The target was a nuclear transport factor 2 family protein from Pseudomonadota.

Target sequence: MSAPHPEAQVDAVRKVIERYLDAVRTWNEGEFRATFDPHANIAHYYVKGDEIRTITLDEFVKVIGSLHQKYDNAEEKAKEIDVRIVDHIASVRVPFAFVMGDKAMEGQDLFNLACCKGEWKIMHKSYYL

Starting binder sequence: SKSYEERSPPDREALDDFGEITYLILAFLRIVDAIEARLGNSGEAEREKQAAYEIFLRKLAKI

Computed backbone of the complex, before any changes:
Amino acid sequence: MSAPHPEAQVDAVRKVIERYLDAVRTWNEGEFRATFDPHANIAHYYVKGDEIRTITLDEFVKVIGSLHQKYDNAEEKAKEIDVRIVDHIASVRVPFAFVMGDKAMEGQDLFNLACCKGEWKIMHKSYYL
Amino acid sequence: SKSYEERSPPDREALDDFGEITYLILAFLRIVDAIEARLGNSGEAEREKQAAYEIFLRKLAKI
């Protein structure tokens, strides 16, 4: 099993995250789903309630889609995209500002990715705001 | 990172809205699960899920 070239793989992982952010902003469901493994899970740490809510990709699509139905805009603006690769897997930390309508919130994303069949895919996202 | 209490009133309002929206979505998904447990993937199940989704959308609009 050979290690990929680190610099090129960092760029590839960063581009997956950028594709995700663009898909959220423009709400393109197809592009959004394409950044994830279909069996990915998304864990939300709900700060006010001090609890963890874990959902499937299909459920997460409904979350983002519903924000776009309620607000004229909904966008995650990355402050950083901090990529760390270990062979075939990667972690990415994204501190962000999330805008929906005239509201804004700051939060953190942690993505876990794997390279499968030559493509980096998000396996898991945990986040809070 | 800030605790809920350390945030400004506008920031707390935004978090409250996001929390209410996500709670509503999770409640809807529980209803979908209950329909599927009772009716499987039948045509009747699809009609009931569509009706529940329309109610969910009306509730979402009120937030």

Every structure and outcome here was computed by a prediction model, and none was measured in an assay.

The first candidate changed the binder's phenylalanine 18 to leucine and tyrosine 23 to phenylalanine, and the predicted effect on binding was unfavorable. Both positions lay in the first helix. Neither this candidate nor the starting design could be placed reliably on the target, so no contacts explained the difference. The start remained the parent sequence, the best so far and the basis for the next swaps.

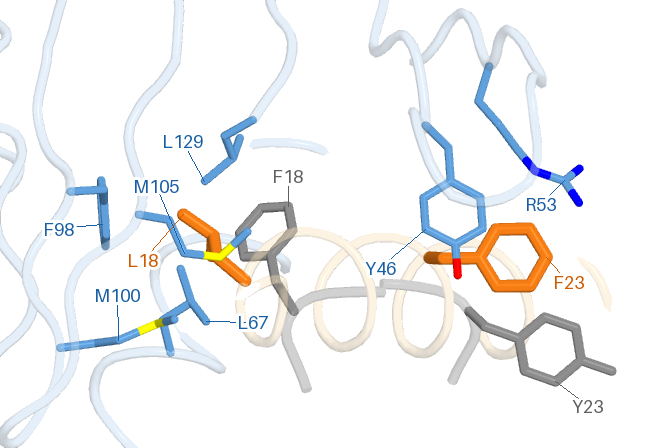
Phenylalanine 18 to leucine and tyrosine 23 to phenylalanine, with old side chains gray, new ones orange, and target residues, including Tyr46, Leu67 and Met100, blue. Only one of the repeated predictions is pictured each time, with dashes for its possible hydrogen bonds; the discussion ignores those that don't recur across predictions.

Changing alanine 14 to aspartate and leucine 29 to histidine probably left the binder holding the target about as tightly, by the prediction. Both swaps made the first helix more polar, but its placement stayed uncertain, and neither was kept.

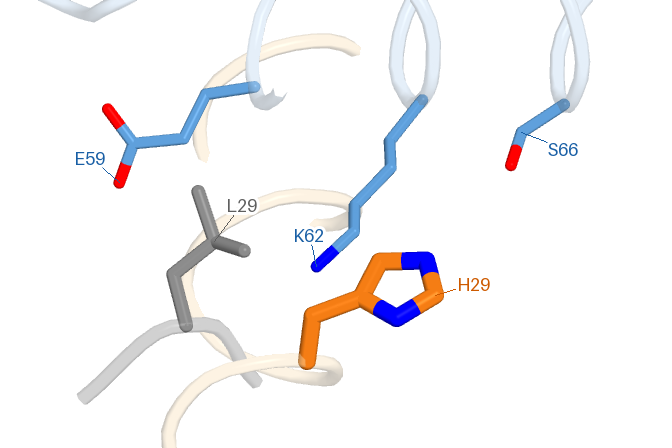
Leucine 29 to histidine, beside target Glu59, Lys62 and Ser66.

The model suggested that glutamate 13 to lysine left affinity about where it was. This reversed a charge on the first helix, again without a dependable complex to interpret, and the parent sequence stood.

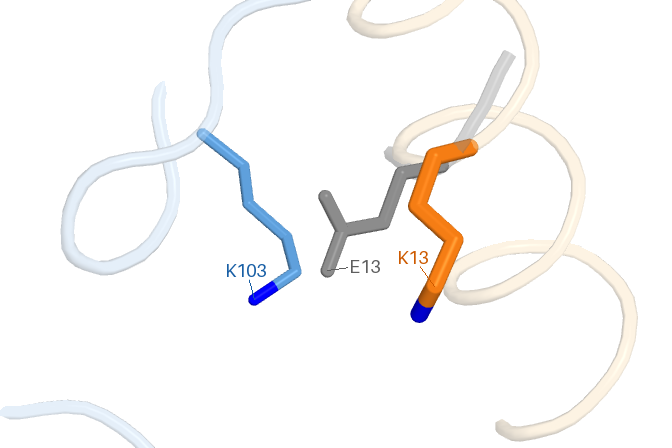
Glutamate 13 to lysine, near target Lys103.

For phenylalanine 18 to methionine, the computed effect on binding was unfavorable. A flexible hydrophobic chain apparently could not stand in for the ring, although there was no trustworthy geometry to show why. The binder kept Phe18.

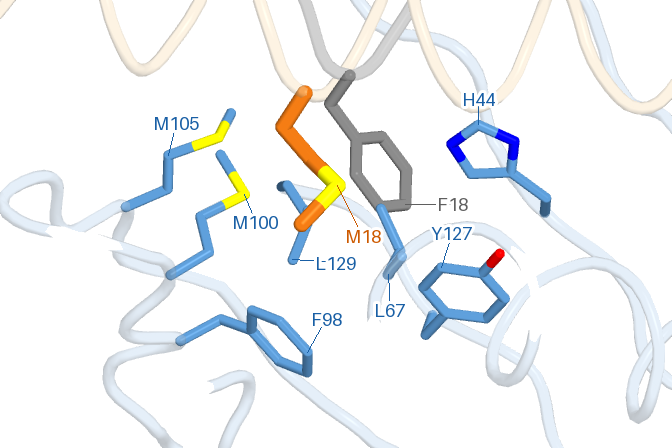
Phenylalanine 18 to methionine, among target His44, Leu67, Phe98 and Met100.

With isoleucine 25 to threonine and leucine 26 to tyrosine, the binder was predicted to hold the target far more tightly. It now took up a well-defined position. Its Thr25 lay against target Lys62 and Val63 and hydrogen-bonded to Ser66, while its Tyr26 rested on target Arg53, Ile55 and Val63. Threonine's methyl and hydroxyl plausibly suited this partly polar stretch of target helix, but the credit could not be divided between the swaps. Both entered the parent sequence.

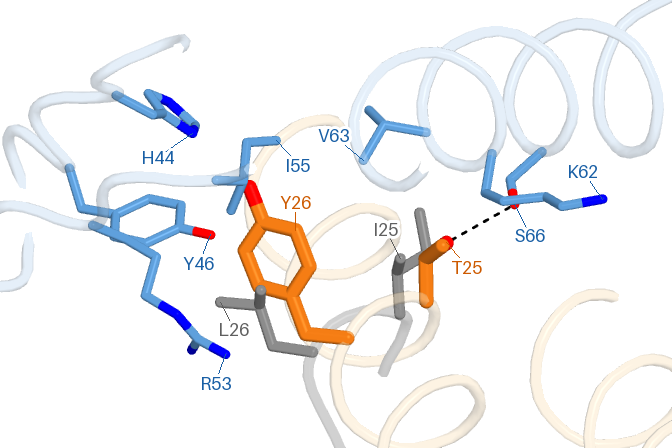
Isoleucine 25 to threonine and leucine 26 to tyrosine, with target Arg53, Ile55, Lys62, Val63 and Ser66.

The model suggested that isoleucine 21 to aspartate left affinity far lower than before. In the first helix, the binder's Ile21 had nestled among target Ser66, Leu67, Lys70 and Tyr71, and with aspartate the complex became uncertain again. Burying a short, charged group where a hydrocarbon had fitted probably cost more than the nearby lysine could repay. The swap was dropped.

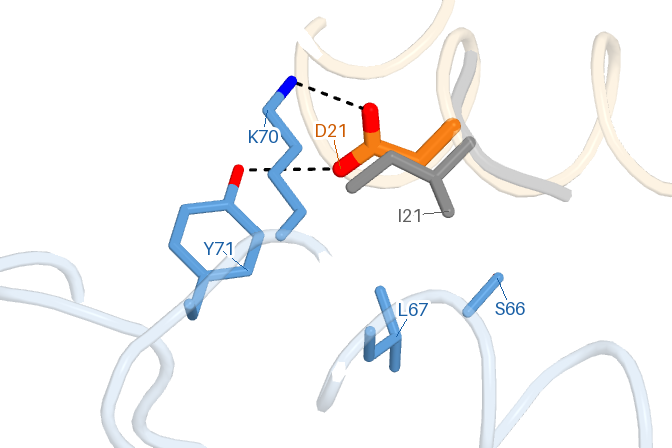
Isoleucine 21 to aspartate, among target Ser66, Leu67, Lys70 and Tyr71.

Aspartate 17 to tyrosine was neutral for predicted binding. A salt bridge to target Lys103 gave way to a ring lying against the same lysine. Meanwhile, target His44 gained a hydrogen bond from binder Tyr26 and lost its contact with binder Phe18. These exchanges may have roughly cancelled, and the parent sequence kept Asp17.

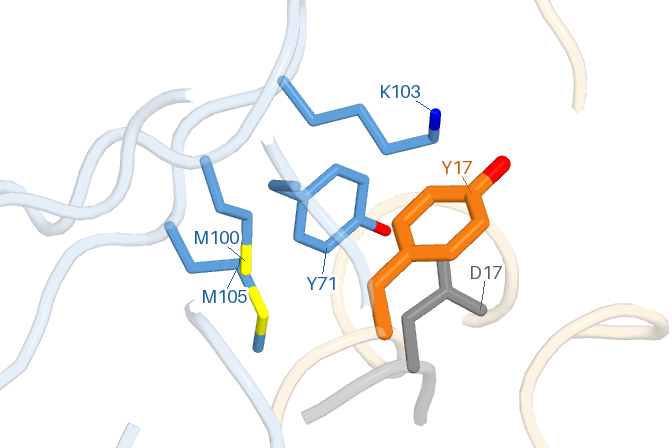
Aspartate 17 to tyrosine, near target Tyr71, Met100, Lys103 and Met105.

On its own, phenylalanine 18 to leucine left the modelled binder holding the target far less tightly. The ring had occupied a largely hydrophobic pocket formed by target His44, Leu67, Phe98, Met100, Tyr127 and Leu129. With leucine, the binder no longer docked convincingly. Taken with the methionine result, this implied that the pocket needed the size and flat shape of an aromatic ring, and Phe18 stayed in the binder.

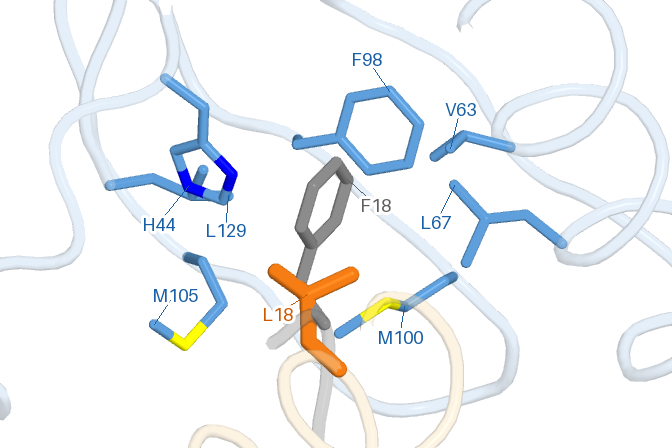
Phenylalanine 18 to leucine, among target His44, Leu67, Phe98, Met100 and Leu129.

The model suggested that tyrosine 23 to serine left affinity far higher than before. The tyrosine had leaned on target Tyr46 and hydrogen-bonded to Glu51, whereas serine only grazed target Arg53. The gains came elsewhere: binder Tyr4 met target Lys48, binder Ala14 met target Lys103, and binder Arg7 hydrogen-bonded to the backbone of target Leu129. Binder Phe18 and Ile21 lost touch with target Phe98 and Lys70, respectively. Removing a bulky ring may have let the binder settle better as a whole. This candidate became the parent sequence.

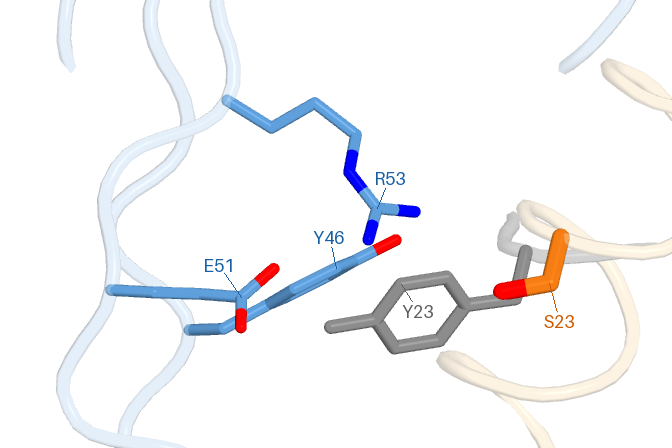
Tyrosine 23 to serine, beside target Tyr46, Glu51 and Arg53.

Serine 1 to phenylalanine with leucine 29 to arginine had a neutral effect on computed binding. At the binder's tip, Phe1 kept a contact with target Tyr128 and added Val47. Binder Leu29 had lain against target Glu59 and Lys62, while the arginine reached target Ile55 and formed a salt bridge with Glu59. The binder shifted, gaining contacts at target Lys103 and Ala104 but losing its links to target Lys48 and its hydrogen bond to Leu129. The trade appeared even, and neither swap was retained.

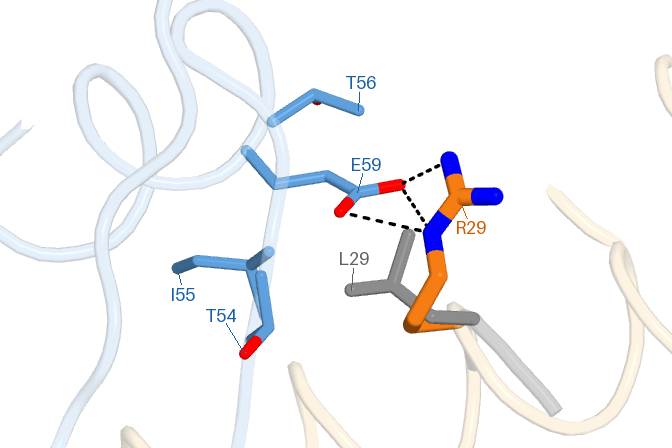
Leucine 29 to arginine, with the old binder laid onto the new pose, near target Ile55 and Glu59.

Aspartate 11 to glutamate with tyrosine 26 to leucine probably tightened binding, according to the prediction. Binder Asp11 had only brushed target Ala104, but the longer glutamate lay along target Met105 and hydrogen-bonded to the backbone of Glu106. Binder Leu26, the starting residue again, touched target Ile55 and Glu59, giving up Arg53 and Val63. Binder Arg7 also bonded to the target's Glu106 backbone, and target Lys70 traded a backbone hydrogen bond from binder Ala61 for packing against binder Ile21 and Ile63. Either swap could have been responsible, and both were carried forward.

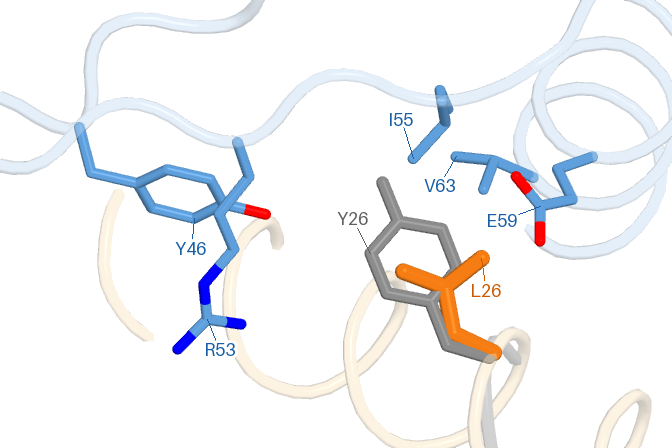
Tyrosine 26 to leucine, near target Arg53, Ile55, Glu59 and Val63.

The model suggested that leucine 57 to glycine with leucine 60 to lysine left affinity far lower. Both leucines, in the second helix, had rested on target Gln69, and the latter on target Lys70 too. Glycine made no lasting contact, while lysine hydrogen-bonded to target Gln69 and kept the backbone bond to Lys70 without the packing. Lost hydrophobic cover, a helix loosened by glycine, or both could have been the cause. The parent sequence was unchanged.

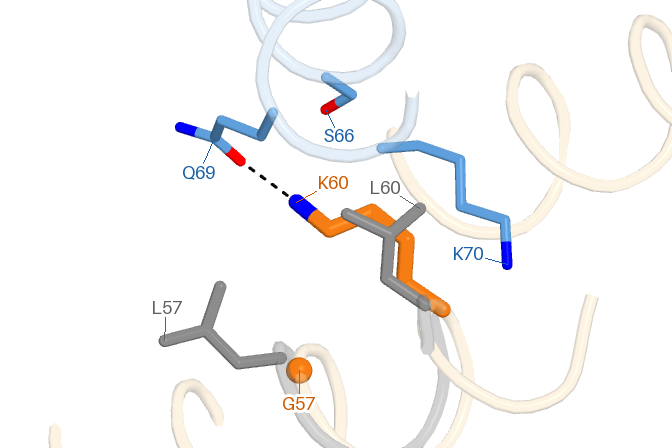
Leucine 57 to glycine and leucine 60 to lysine, facing target Ser66, Gln69 and Lys70.

Leucine 15 to valine with phenylalanine 56 to proline was strongly unfavorable for predicted binding. Valine still touched target Met105 and Leu129, and the phenylalanine had only a glancing contact with target Ser66 to lose. However, binder Leu57 and Leu60 came away from target Gln69, and binder Ile21 from target Lys70, despite new backbone hydrogen bonds to that lysine. Proline may have distorted the second helix, though a cost from valine could not be excluded. Both were discarded.

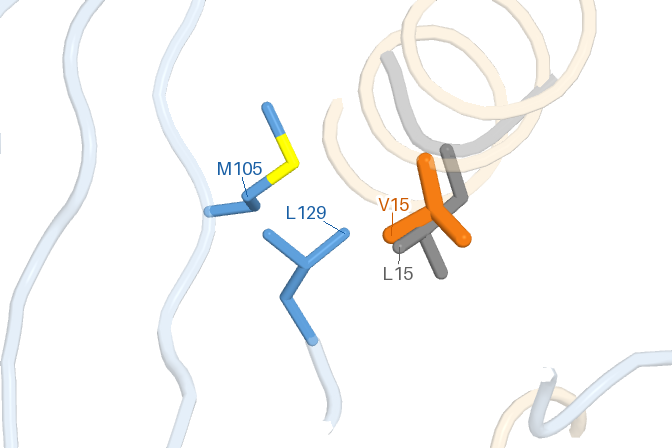
Leucine 15 to valine, beside target Met105 and Leu129.

After arginine 7 to alanine and isoleucine 21 to tyrosine, the binder was expected to hold the target far less tightly. Its Arg7, in the opening loop, had bonded to the backbone of target Glu106, and its Ile21 had fitted against target Leu67, Lys70 and Tyr71. No reliable arrangement survived. Tyrosine may have crowded that site, but the loss of arginine was not tested separately. The parent sequence stood.

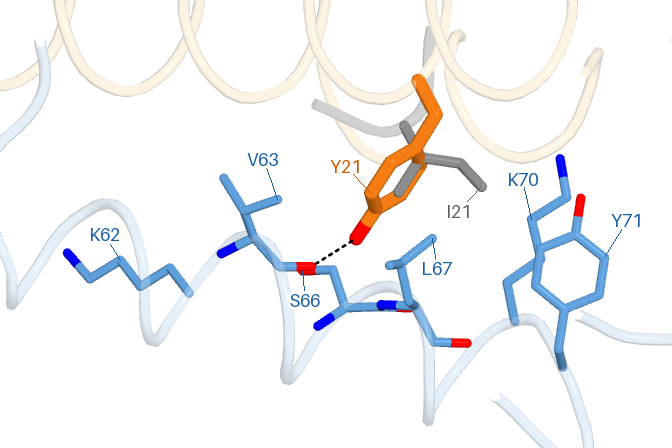
Isoleucine 21 to tyrosine, among target Ser66, Leu67, Lys70 and Tyr71.

The model suggested that glutamate 11 to methionine left affinity about where it was. Methionine only skimmed target Ala104, Met105 and Glu106. The hydrogen bonds from binder Glu11 and Arg7 to that strand disappeared, while the backbone of binder Ile63 gained one to target Lys70. The strand bonds therefore seemed dispensable, although glutamate was retained.

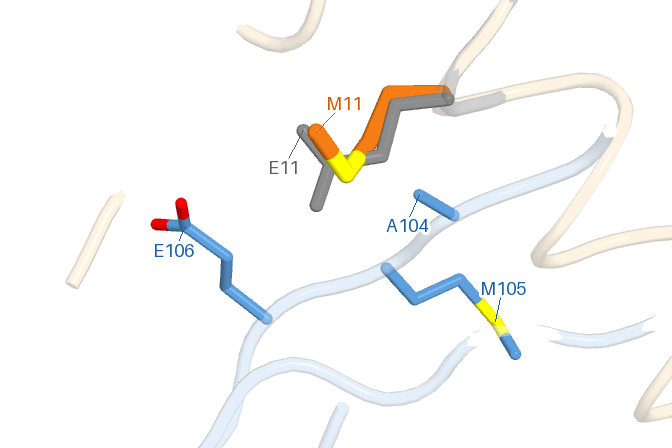
Glutamate 11 to methionine, alongside target Ala104, Met105 and Glu106.

For leucine 57 to alanine, the computed effect on binding was neutral. Alanine scarcely reached target Gln69, where leucine had packed, but binder Tyr53 now hydrogen-bonded to it. Binder Leu60 also met target Ser66, and the backbone of binder Ala61 bonded to target Lys70. The leucine stayed, but its bulk seemed unnecessary, which pointed to glycine's flexibility or the lysine at binder position 60 in the earlier paired loss.

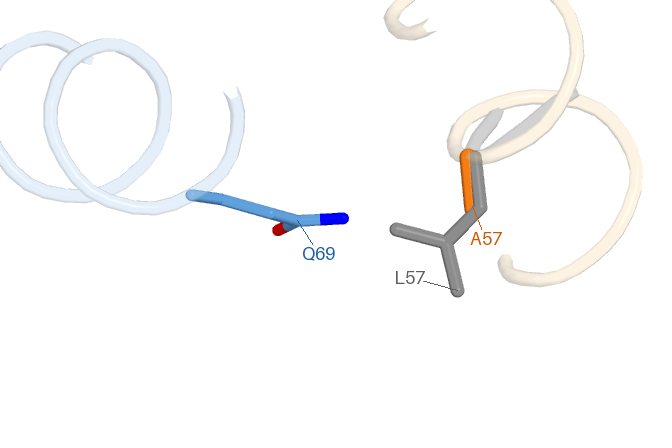
Leucine 57 to alanine, facing target Gln69.

Leucine 15 to isoleucine with serine 23 to aspartate probably left binding just as tight, as modelled. Isoleucine preserved the contacts with target Met105 and Leu129, aspartate turned a faint contact with target Arg53 into a salt bridge, and binder Phe18 picked up target Val63. The bridge may have done little more than repay the cost of shedding water. Neither swap was adopted.

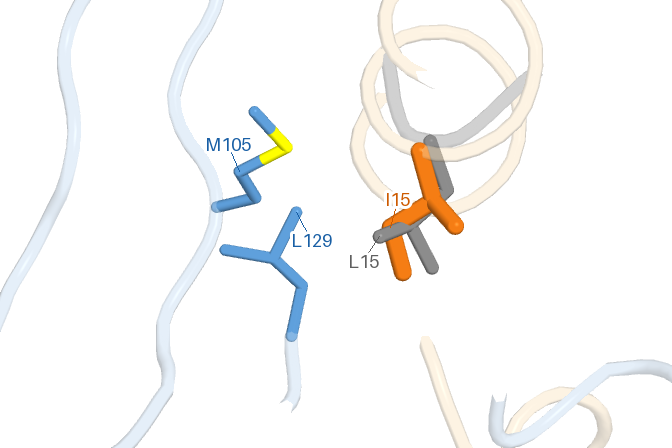
Leucine 15 to isoleucine, beside target Met105 and Leu129.

The model suggested that tyrosine 53 to phenylalanine left affinity essentially unchanged. Removing this hydroxyl from the second helix ended a marginal contact with target Gln69 that had presumably contributed little. The parent sequence kept its tyrosine.

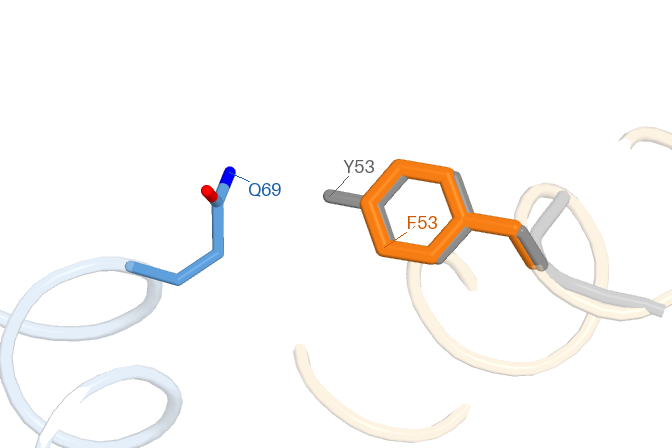
Tyrosine 53 to phenylalanine, near target Gln69.

Glutamate 13 to lysine, now in a well-placed binder, was again neutral for predicted binding. The glutamate had hardly reached target Lys103, and the lysine found no steady partner, as might be expected at the rim of an interface. The swap was not kept.

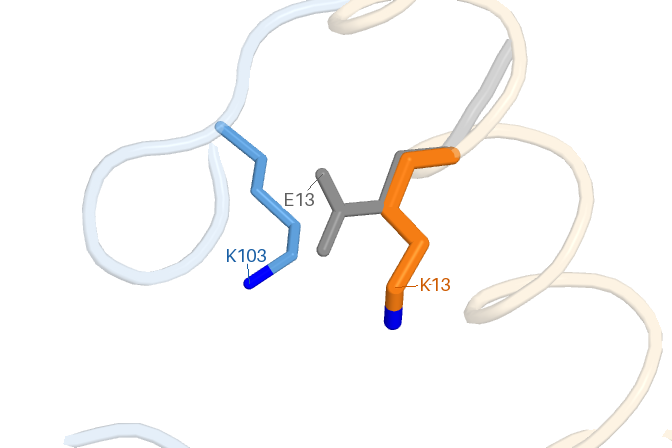
Glutamate 13 to lysine, with target Lys103.

The best design overall was thus the candidate that introduced glutamate 11 and restored leucine 26. It had a confidently modelled interface and far better predicted binding than the start, from which it differed by aspartate 11 to glutamate, tyrosine 23 to serine and isoleucine 25 to threonine.

Final binder sequence: SKSYEERSPPEREALDDFGEITSLTLAFLRIVDAIEARLGNSGEAEREKQAAYEIFLRKLAKI

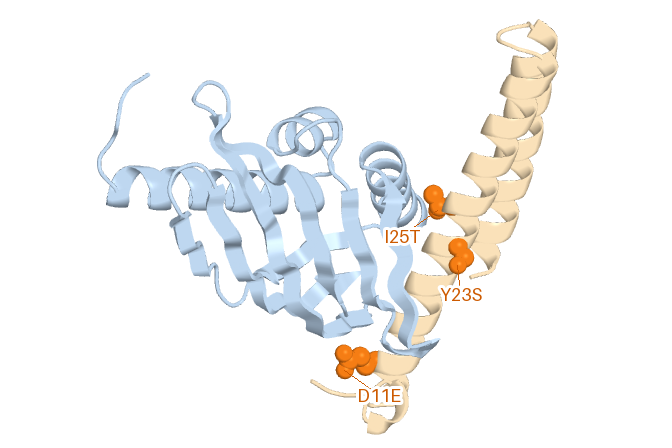
The whole final complex, with the target pale blue, the binder pale orange, and side chains that differ from the start as orange spheres.

Against this target, the predictions favored a first helix anchored by Phe18, its ring among target His44, Leu67, Met100, Met105 and Leu129, and by a compact hydrophobic Ile21 against target Leu67, Lys70 and Tyr71. They preferred a small side chain to tyrosine at binder position 23, even at the cost of local contacts. Every well-placed candidate also carried Thr25, whose hydroxyl could reach target Ser66, though that swap was never isolated.

Around this core, the favored binder had aliphatic side chains at positions 15, 26 and 29, salt bridges from Asp16 and Asp17 to target Lys48 and Lys103, and Leu60 covering target Gln69 and Lys70. Binder positions 11, 13, 17, 53 and 57 each tolerated a single swap, and candidates with new salt bridges gained nothing overall. The predictions argued against leucine or methionine at binder position 18 and aspartate at 21. Less certainly, because the swaps came in pairs, they also disfavored a bulky ring at 21, lysine at 60, and glycine or proline within the second helix.